The starting design is a 64-residue minibinder that lays two helices against a mostly helical surface of a DUF3644 domain-containing protein from Acetobacter.

Target sequence: MTSNAMTNMRLSIGDLTNRPNRAVVQIYTAIELVLKARLFEEHWSLVVAKNPDKDKFDAGDFVSVAFDEACKRLDIVVKDPVPSNAKMSFDALRKIRNKIVHFYTEDMIGDPQVVNNTREVLKEAWNHLHGVIDVTWSKHFHLFKIEIERIESNSMFKR

Starting design: DLARLRRELAAAAAEVIEIAAEEVEADESGGDVSDDDEDELEEALHRAEQRFFRILRELSRARS

Structure prediction before any mutation:
Amino acid sequence: MTSNAMTNMRLSIGDLTNRPNRAVVQIYTAIELVLKARLFEEHWSLVVAKNPDKDKFDAGDFVSVAFDEACKRLDIVVKDPVPSNAKMSFDALRKIRNKIVHFYTEDMIGDPQVVNNTREVLKEAWNHLHGVIDVTWSKHFHLFKIEIERIESNSMFKR
Amino acid sequence: DLARLRRELAAAAAEVIEIAAEEVEADESGGDVSDDDEDELEEALHRAEQRFFRILRELSRARS
């Protein structure tokens, strides 16, 4: 379900000092995929931003939900929300990711305070994502845990 | 079978993640990223995400 996403997140954390903007995007993208996979398990239409249509969904002719809407649907429709502390950490990471995408010409990289803050936000978001997969939604993702551990033991992903 | 679909799902997720990171690295280069190159990356990202959902659908059917 999200096994390779988990492996990429561990590699990204190992790359944080060298490529922090890449790590932010990789971990944030993994978070989004986990949220969408959780919604899809309830029903495909929950992944569709608006006007769900089964034929268009099967053809790939749709826009998937954004982060805030995904969290909202998990809370009020599925009744299985992202825990509030996890959502706060994911939202903090999303804000950094949005700065990277929209305002990259700013002096974000190279400032030790910004780099250290980014590292702390990445570490917290990673820890919370791990908790969501292993605890909050363990019954939905547990079948892939053994595969994740086998892939992570392969040293080719440690960089 | 279920094992194959799980491997394919992991590969699809990895592709979505990698393409999203490639978009950021292209912007970081500060080079001339053409409108066509940006559109190609956005289309590739969309296709990778759609493959991820197709595999999720197949897994759902196989587990029912």
């Amino acid at each position: 379900m999200t096994s390779n996403a988990m492996t990429n997140m561990r590699l990204s954390i190992g790359d944080l000092t060298n490529r922090p903007n890449r790590a932010v995007v990789q971990i944030y993208t993994a978070i989004e995929l986990v949220l969408k996979a959780r919604l899809f398990e309830e029903h495909w239409s929950l992944v569709v931003a608006k006007n769900p249509d089964k034929d268009k969904f099967d053809a790939g002719d749709f826009v998937s939900v954004a982060f805030d809407e995904a969290c909202k649907r998990l809370d009020i429709v599925v009744k299985d929300p992202v825990p509030s502390n996890a959502k706060m950490s994911f939202d903090a990471l999303r804000k950094i990711r949005n700065k990277i995408v929209h305002f990259y010409t700013e002096d974000m990289i190279g400032d030790p305070q910004v780099v250290n803050n980014t590292r702390e936000v990445l570490k917290e978001a990673w820890n919370h994502l791990h908790g969501v997969i292993d605890v909050t939604w363990s019954k939905h993702f547990h079948l892939f845990k053994i595969e994740i551990e086998r892939i992570e033991s392969n040293s080719m992903f440690k960089r | 079978d279920l094992a194959r679909l799980r491997r394919e799902l992991a590969a699809a997720a990895a592709e979505v993640i990698e393409i999203a990171a490639e978009e950021v690295e292209a912007d970081e280069s500060g080079g001339d990223v053409s409108d066509d190159d940006e559109d190609e990356l956005e289309e590739a990202l969309h296709r990778a995400e759609q493959r991820f959902f197709r595999i999720l659908r197949e897994l759902s059917r196989a587990r029912s």

On the binder's first helix, V16, I17, A20 and V24 cover a target patch running from V25 to L33, while E18 and E25 form salt bridges with target R22. The second helix sets F52, F53 and L56 against the target from L33 to S64, with salt bridges from binder E49 to target K36 and binder R57 to target D58. All structures and outcomes here are a structural model's predictions, untested by experiment.

## Variant 1: L9V/A21Q/L56M

Binder L9 grazes target M1, A21 rests on target R22, and L56 packs against target A37 and F40. Relative to the starting design, this variant is predicted to reduce binding greatly. V9 reaches target L143, and Q21 and M56 keep their predecessors' partners. However, the binder shifts, and its E18 loses the salt bridge to target R22. That displacement may explain the loss, but no single substitution can be blamed.

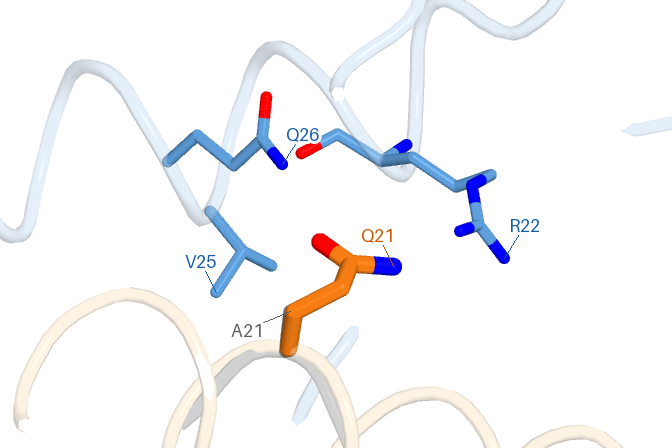
A21Q beside target R22, V25 and Q26, with the old side chain gray, the new one orange and target residues blue. These views use one predicted model apiece and draw its polar contacts as dashes; some don't hold up in repeat predictions, and the text doesn't count them.

## Variant 2: I17L

Binder I17 lies against target Q26, T29, A30 and L33. With leucine here, predicted affinity is maintained. L17 loses L33 but keeps the rest, suggesting that this patch accepts either shape of aliphatic side chain. The starting design remains the running best.

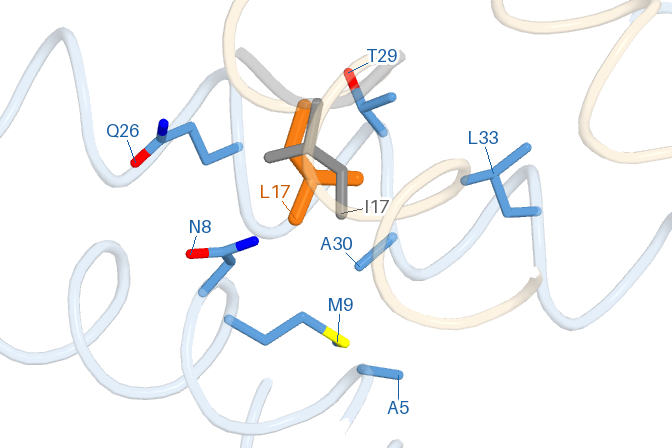
I17L with target Q26, T29, A30 and L33.

## Variant 3: L9M

Binder L9 has only its faint contact with target M1. The computed binding call for L9M is a loss. M9 packs against target L143 and F144, and binder I17 picks up target I151. These added contacts do not explain the decline, and the substitution is dropped.

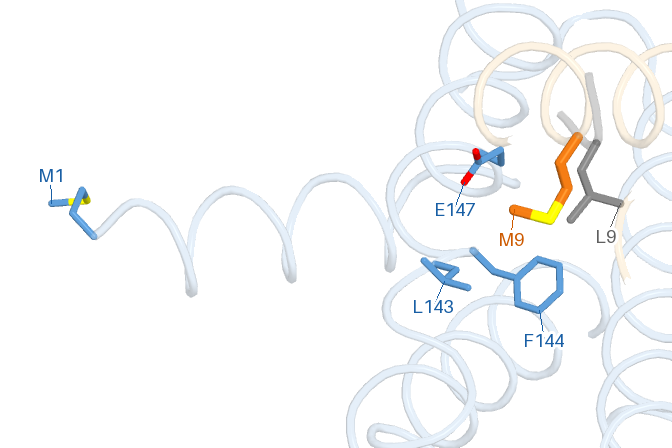
L9M near target M1, L143, F144 and E147.

## Variant 4: R6E/A10Q/L56M

Binder R6 brushes target L143, A10 sits on target N4, and L56 covers target A37 and F40. The modelled consequence for binding is no net effect. Neither E6 nor Q10 holds a steady contact, while M56 packs as leucine does. Methionine therefore seems tolerable at 56 and is unlikely to account alone for variant 1. Nothing is carried forward.

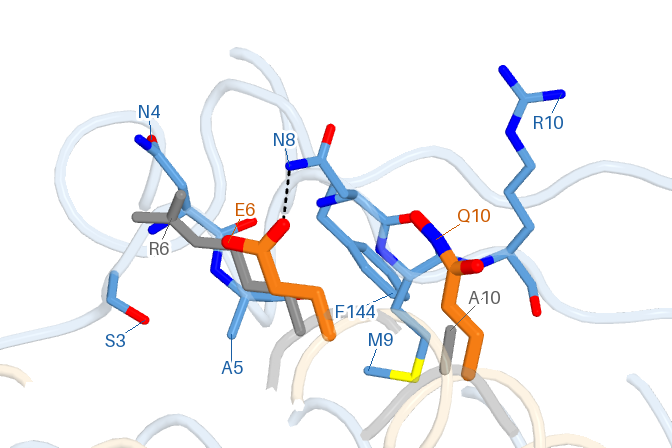
R6E and A10Q near target N4, A5, N8 and F144.

## Variant 5: R6Q/A11L/E49A

Binder R6 lightly touches target L143, and A11 has no steady partner. Binder E49 forms a salt bridge with target K36 and a hydrogen bond with target S64. This variant shows a loss in predicted affinity. Q6 packs on L143, but L11 and A49 make no lasting contact, and packing loosens on both helices. Removing the carboxylate at 49 is a plausible cause, though it is not isolated. The starting design stays.

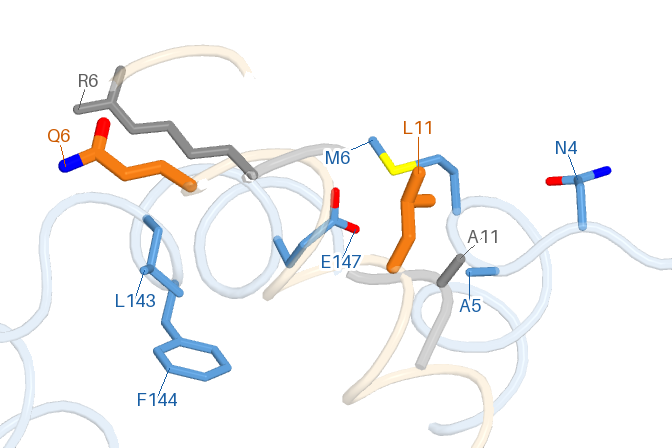
R6Q and A11L near target N4, A5, L143 and F144.

## Variant 6: L9M/E18Q/L56Y

Binder L9 skims target M1, E18 pairs with target R22, and L56 lies on target A37 and F40. Together, the substitutions are predicted to reduce binding severely. The model cannot place this binder reliably, so there are no new contacts to read. L9M is already unfavorable alone, and neutralizing E18 or enlarging L56 may add to the cost. The variant is discarded.

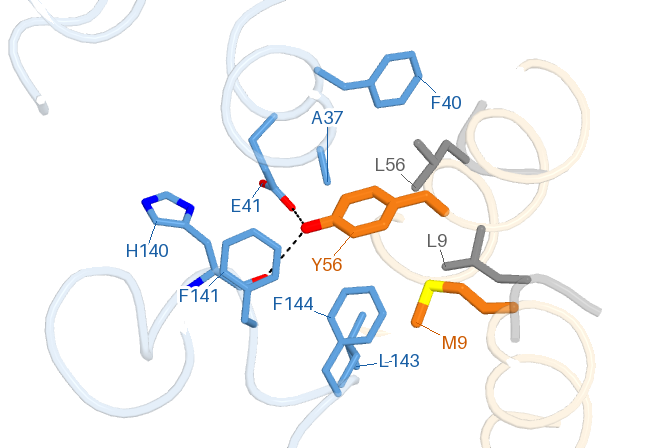
L56Y and L9M with target A37, F40, L143 and F144.

## Variant 7: F53I

Binder F53 packs against target K36, V47, F62 and S64. The variant's expected affinity is about the same. I53 keeps F62 and exchanges the others for target F57, while binder D27 gains contact with target Y104. A smaller hydrophobic residue apparently finds enough alternative packing to compensate. The running best keeps phenylalanine.

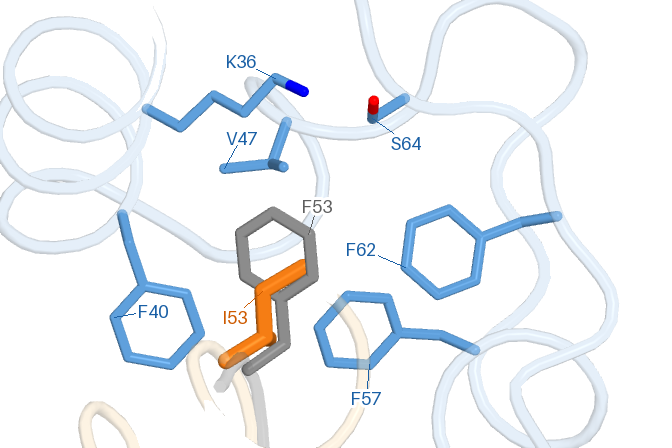
F53I among target K36, V47, F57, F62 and S64.

## Variant 8: F52W

Binder F52 touches only target L33. The predicted binding call for F52W is a gain. W52 keeps L33 and extends to target K36, A37 and F144. The larger indole ring probably covers nonpolar surface that phenylalanine leaves open, including the hydrocarbon part of the lysine. This variant becomes the running best.

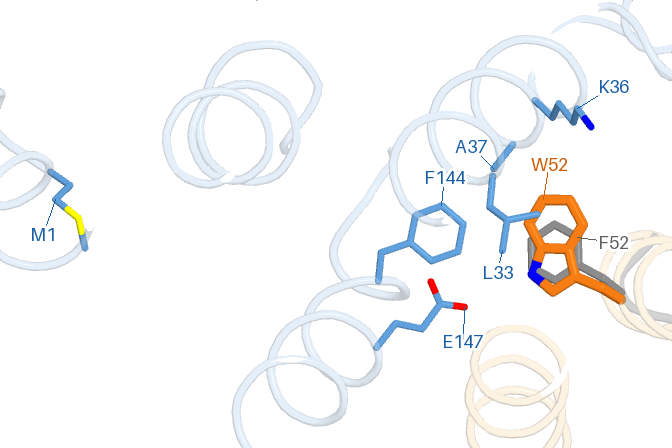
F52W with target L33, K36, A37, F144 and E147.

## Variant 9: L59S

In the new running best, binder L59 packs against target L143. Changing it to serine impairs modelled binding. S59 has no steady target contact, probably because it is too short and polar to replace a leucine-to-leucine interaction. L59 is retained.

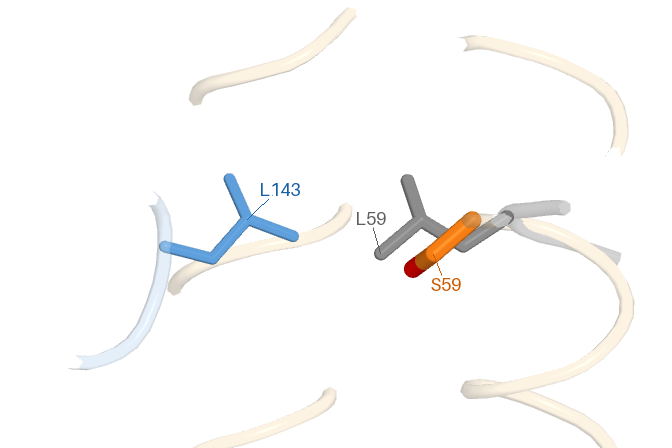
L59S beside target L143.

## Variant 10: R6K/E18D/F53M

Binder R6 now packs on target L143, E18 pairs with target R22, and F53 contacts target K36, V47, F62 and S64. Predicted affinity falls. K6 and D18 preserve the old interactions, while M53 trades K36 and S64 for target F57. Binder R57 loses that same phenylalanine and lies near the like-charged target K54. This rearrangement may contribute, but the effects cannot be separated. The running best stands.

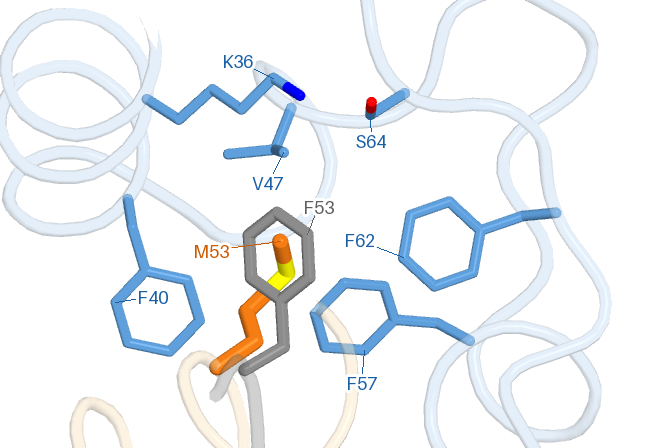
F53M among target K36, V47, F57, F62 and S64.

## Variant 11: R57E

Binder R57 packs on target F40 and F57, and engages target D58 through a salt bridge and a backbone hydrogen bond. Reversing its charge does essentially nothing to predicted binding. E57 keeps F40 and forms a salt bridge with target K54, though it sits near the negative D58. With both charges nearby, the site seems to offer either sign a partner. Arginine stays.

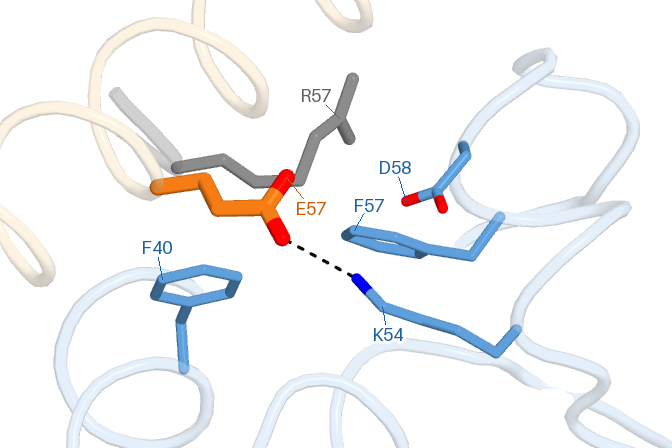
R57E with target F40, K54, F57 and D58.

## Variant 12: A21V/V24S/D27Q

Binder A21 touches target R22, V24 contacts target V25 and I100, and D27 has no steady partner. The variant's computed affinity increases. V21 spreads across target R22, V25 and Q26, S24 keeps V25, and Q27 grazes target V101 and Y104. Elsewhere, target E147 gains packing from binder L9 and a hydrogen bond from binder W52.

Valine may fill space that alanine leaves empty, and the indole NH suits a carboxylate partner, but the credit belongs to the set. All three substitutions join F52W in the running best.

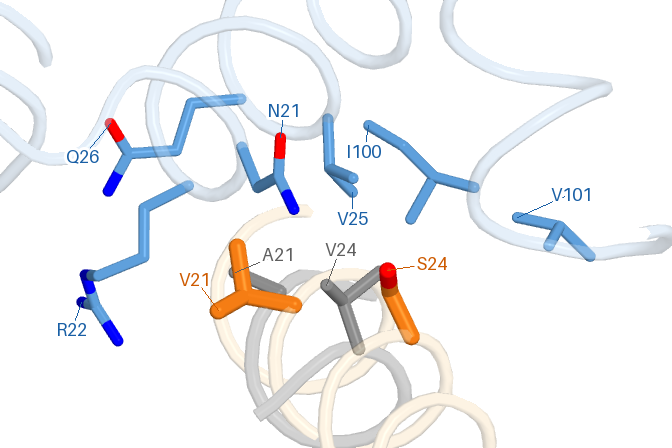
A21V and V24S with target R22, V25, Q26 and I100.

## Variant 13: A10Q/H46Y/W52M

Binder A10 now nestles against target I146, E147 and R150, and H46 hydrogen-bonds to the backbone of target G60. Binder W52 covers target L33, K36 and A37 and bonds to E147. The modelled binding call is a loss. Y46 preserves the backbone bond, but Q10 keeps only E147 and M52 only L33. Losing the indole is a likely contributor, given variant 8, and glutamine may fit poorly at 10. None is kept.

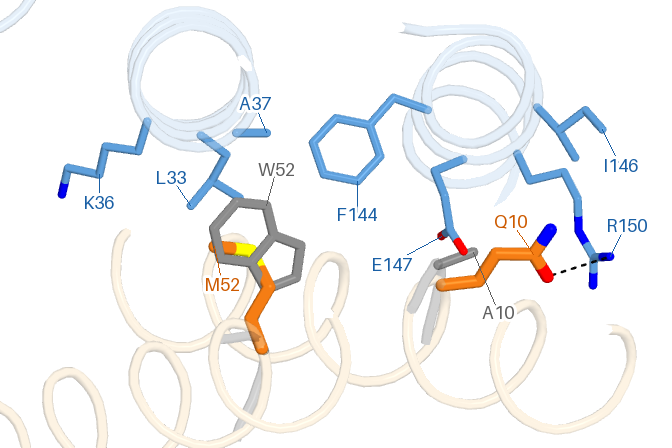
A10Q and W52M with target L33, K36, A37, I146, E147 and R150.

## Variant 14: A10Q/H46N/R57F

Binder A10 sits against target I146, E147 and R150, H46 bonds to target G60, and R57 engages target F40, F57 and D58. What follows is a predicted impairment of binding. Q10 makes only glancing contacts, N46 has no steady partner, and the new phenylalanine keeps only F40. The binder shifts, and its L9, A13 and W52 lose target E147.

A10Q is tolerated in variant 4, where it replaces a contact with target N4, so any cost may depend on the snugger setting that position 10 now occupies. The running best is unchanged.

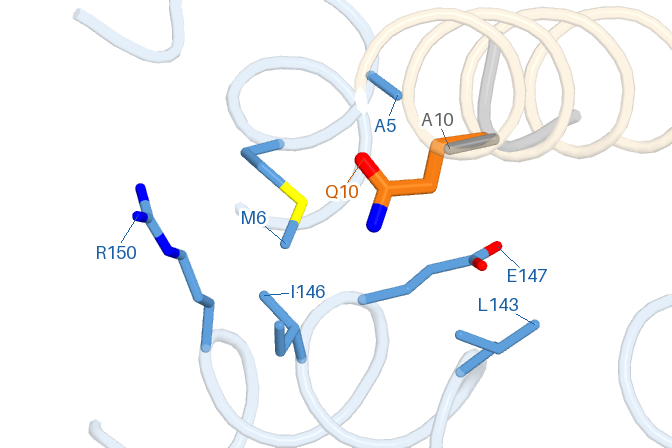
A10Q near target A5, M6, L143, I146, E147 and R150.

## Variant 15: L9F/E28Q/Q50M

Binder L9 packs on target E147, and Q50 on target G60 and F62. Binder E28 touches target I100 and hydrogen-bonds to target N21. This variant brings no appreciable change in predicted affinity. F9 moves to target F144, M50 keeps glutamine's partners, and Q28 retains only I100. Binder W52 also loses its bond to E147. Either these hydrogen bonds are dispensable or the new nonpolar packing offsets them. The variant is not adopted.

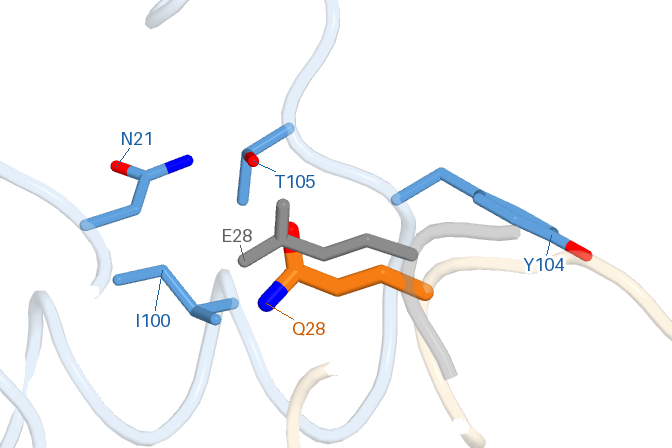
E28Q with target N21, I100 and Y104.

## Variant 16: E18Q/L56F/L59I

Binder E18 pairs with target R22, L56 packs on target A37 and F40, and L59 meets target L143. The combination is predicted to reduce binding greatly. Q18 and I59 lose steady contact. F56 additionally reaches target E41 and F144, while binder W52 loses target K36, which hints at crowding. As in variant 6, E18Q accompanies an aromatic residue at 56, so their costs cannot be told apart. The variant is set aside.

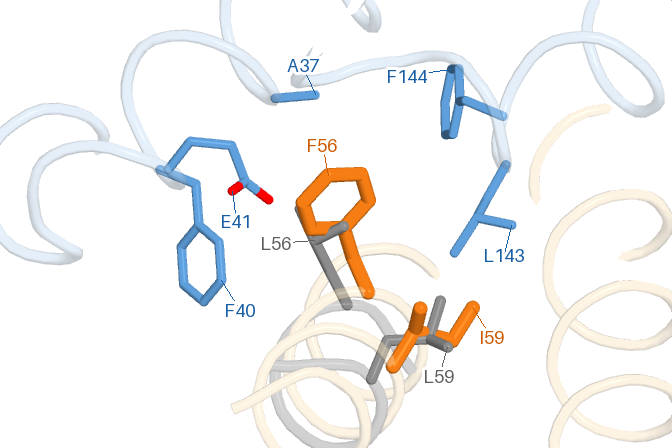
L56F and L59I with target A37, F40, E41, L143 and F144.

## The overall best

Variant 12, carrying A21V/V24S/D27Q/F52W, is the best design. It is predicted to bind far better than the starting design, with a confidently modelled interface.

Final design: DLARLRRELAAAAAEVIEIAVEESEAQESGGDVSDDDEDELEEALHRAEQRWFRILRELSRARS

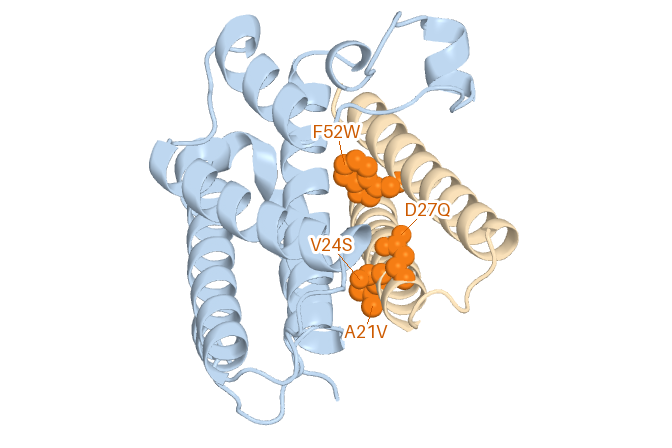
The final complex, with the target pale blue, the binder pale orange and side chains that differ from the start as orange spheres.

## What the target wants

The predictions favor a hydrophobic center spanning both binder helices. The clearest preferences are tryptophan at 52, against target L33, K36 and A37, and leucine at 59, against target L143. Position 17 accepts isoleucine or leucine, and 53 accepts phenylalanine or isoleucine. At 56, leucine or methionine suits target A37 and F40. Valine at 21, against target R22, V25 and Q26, is favored in company with serine at 24 and glutamine at 27.

Around this center, they favor keeping binder E18 opposite target R22, E49 opposite target K36, H46 beside the target G60 backbone, and a small residue at 10, although this evidence comes from combined substitutions. Position 57 tolerates either charge.

The predictions argue against methionine at 9 and serine at 59. Less certainly, they disfavor neutralizing E18 or E49 and placing an aromatic ring at 56. Added contacts alone are a poor guide, since a side chain can touch more of this target while predicted binding weakens.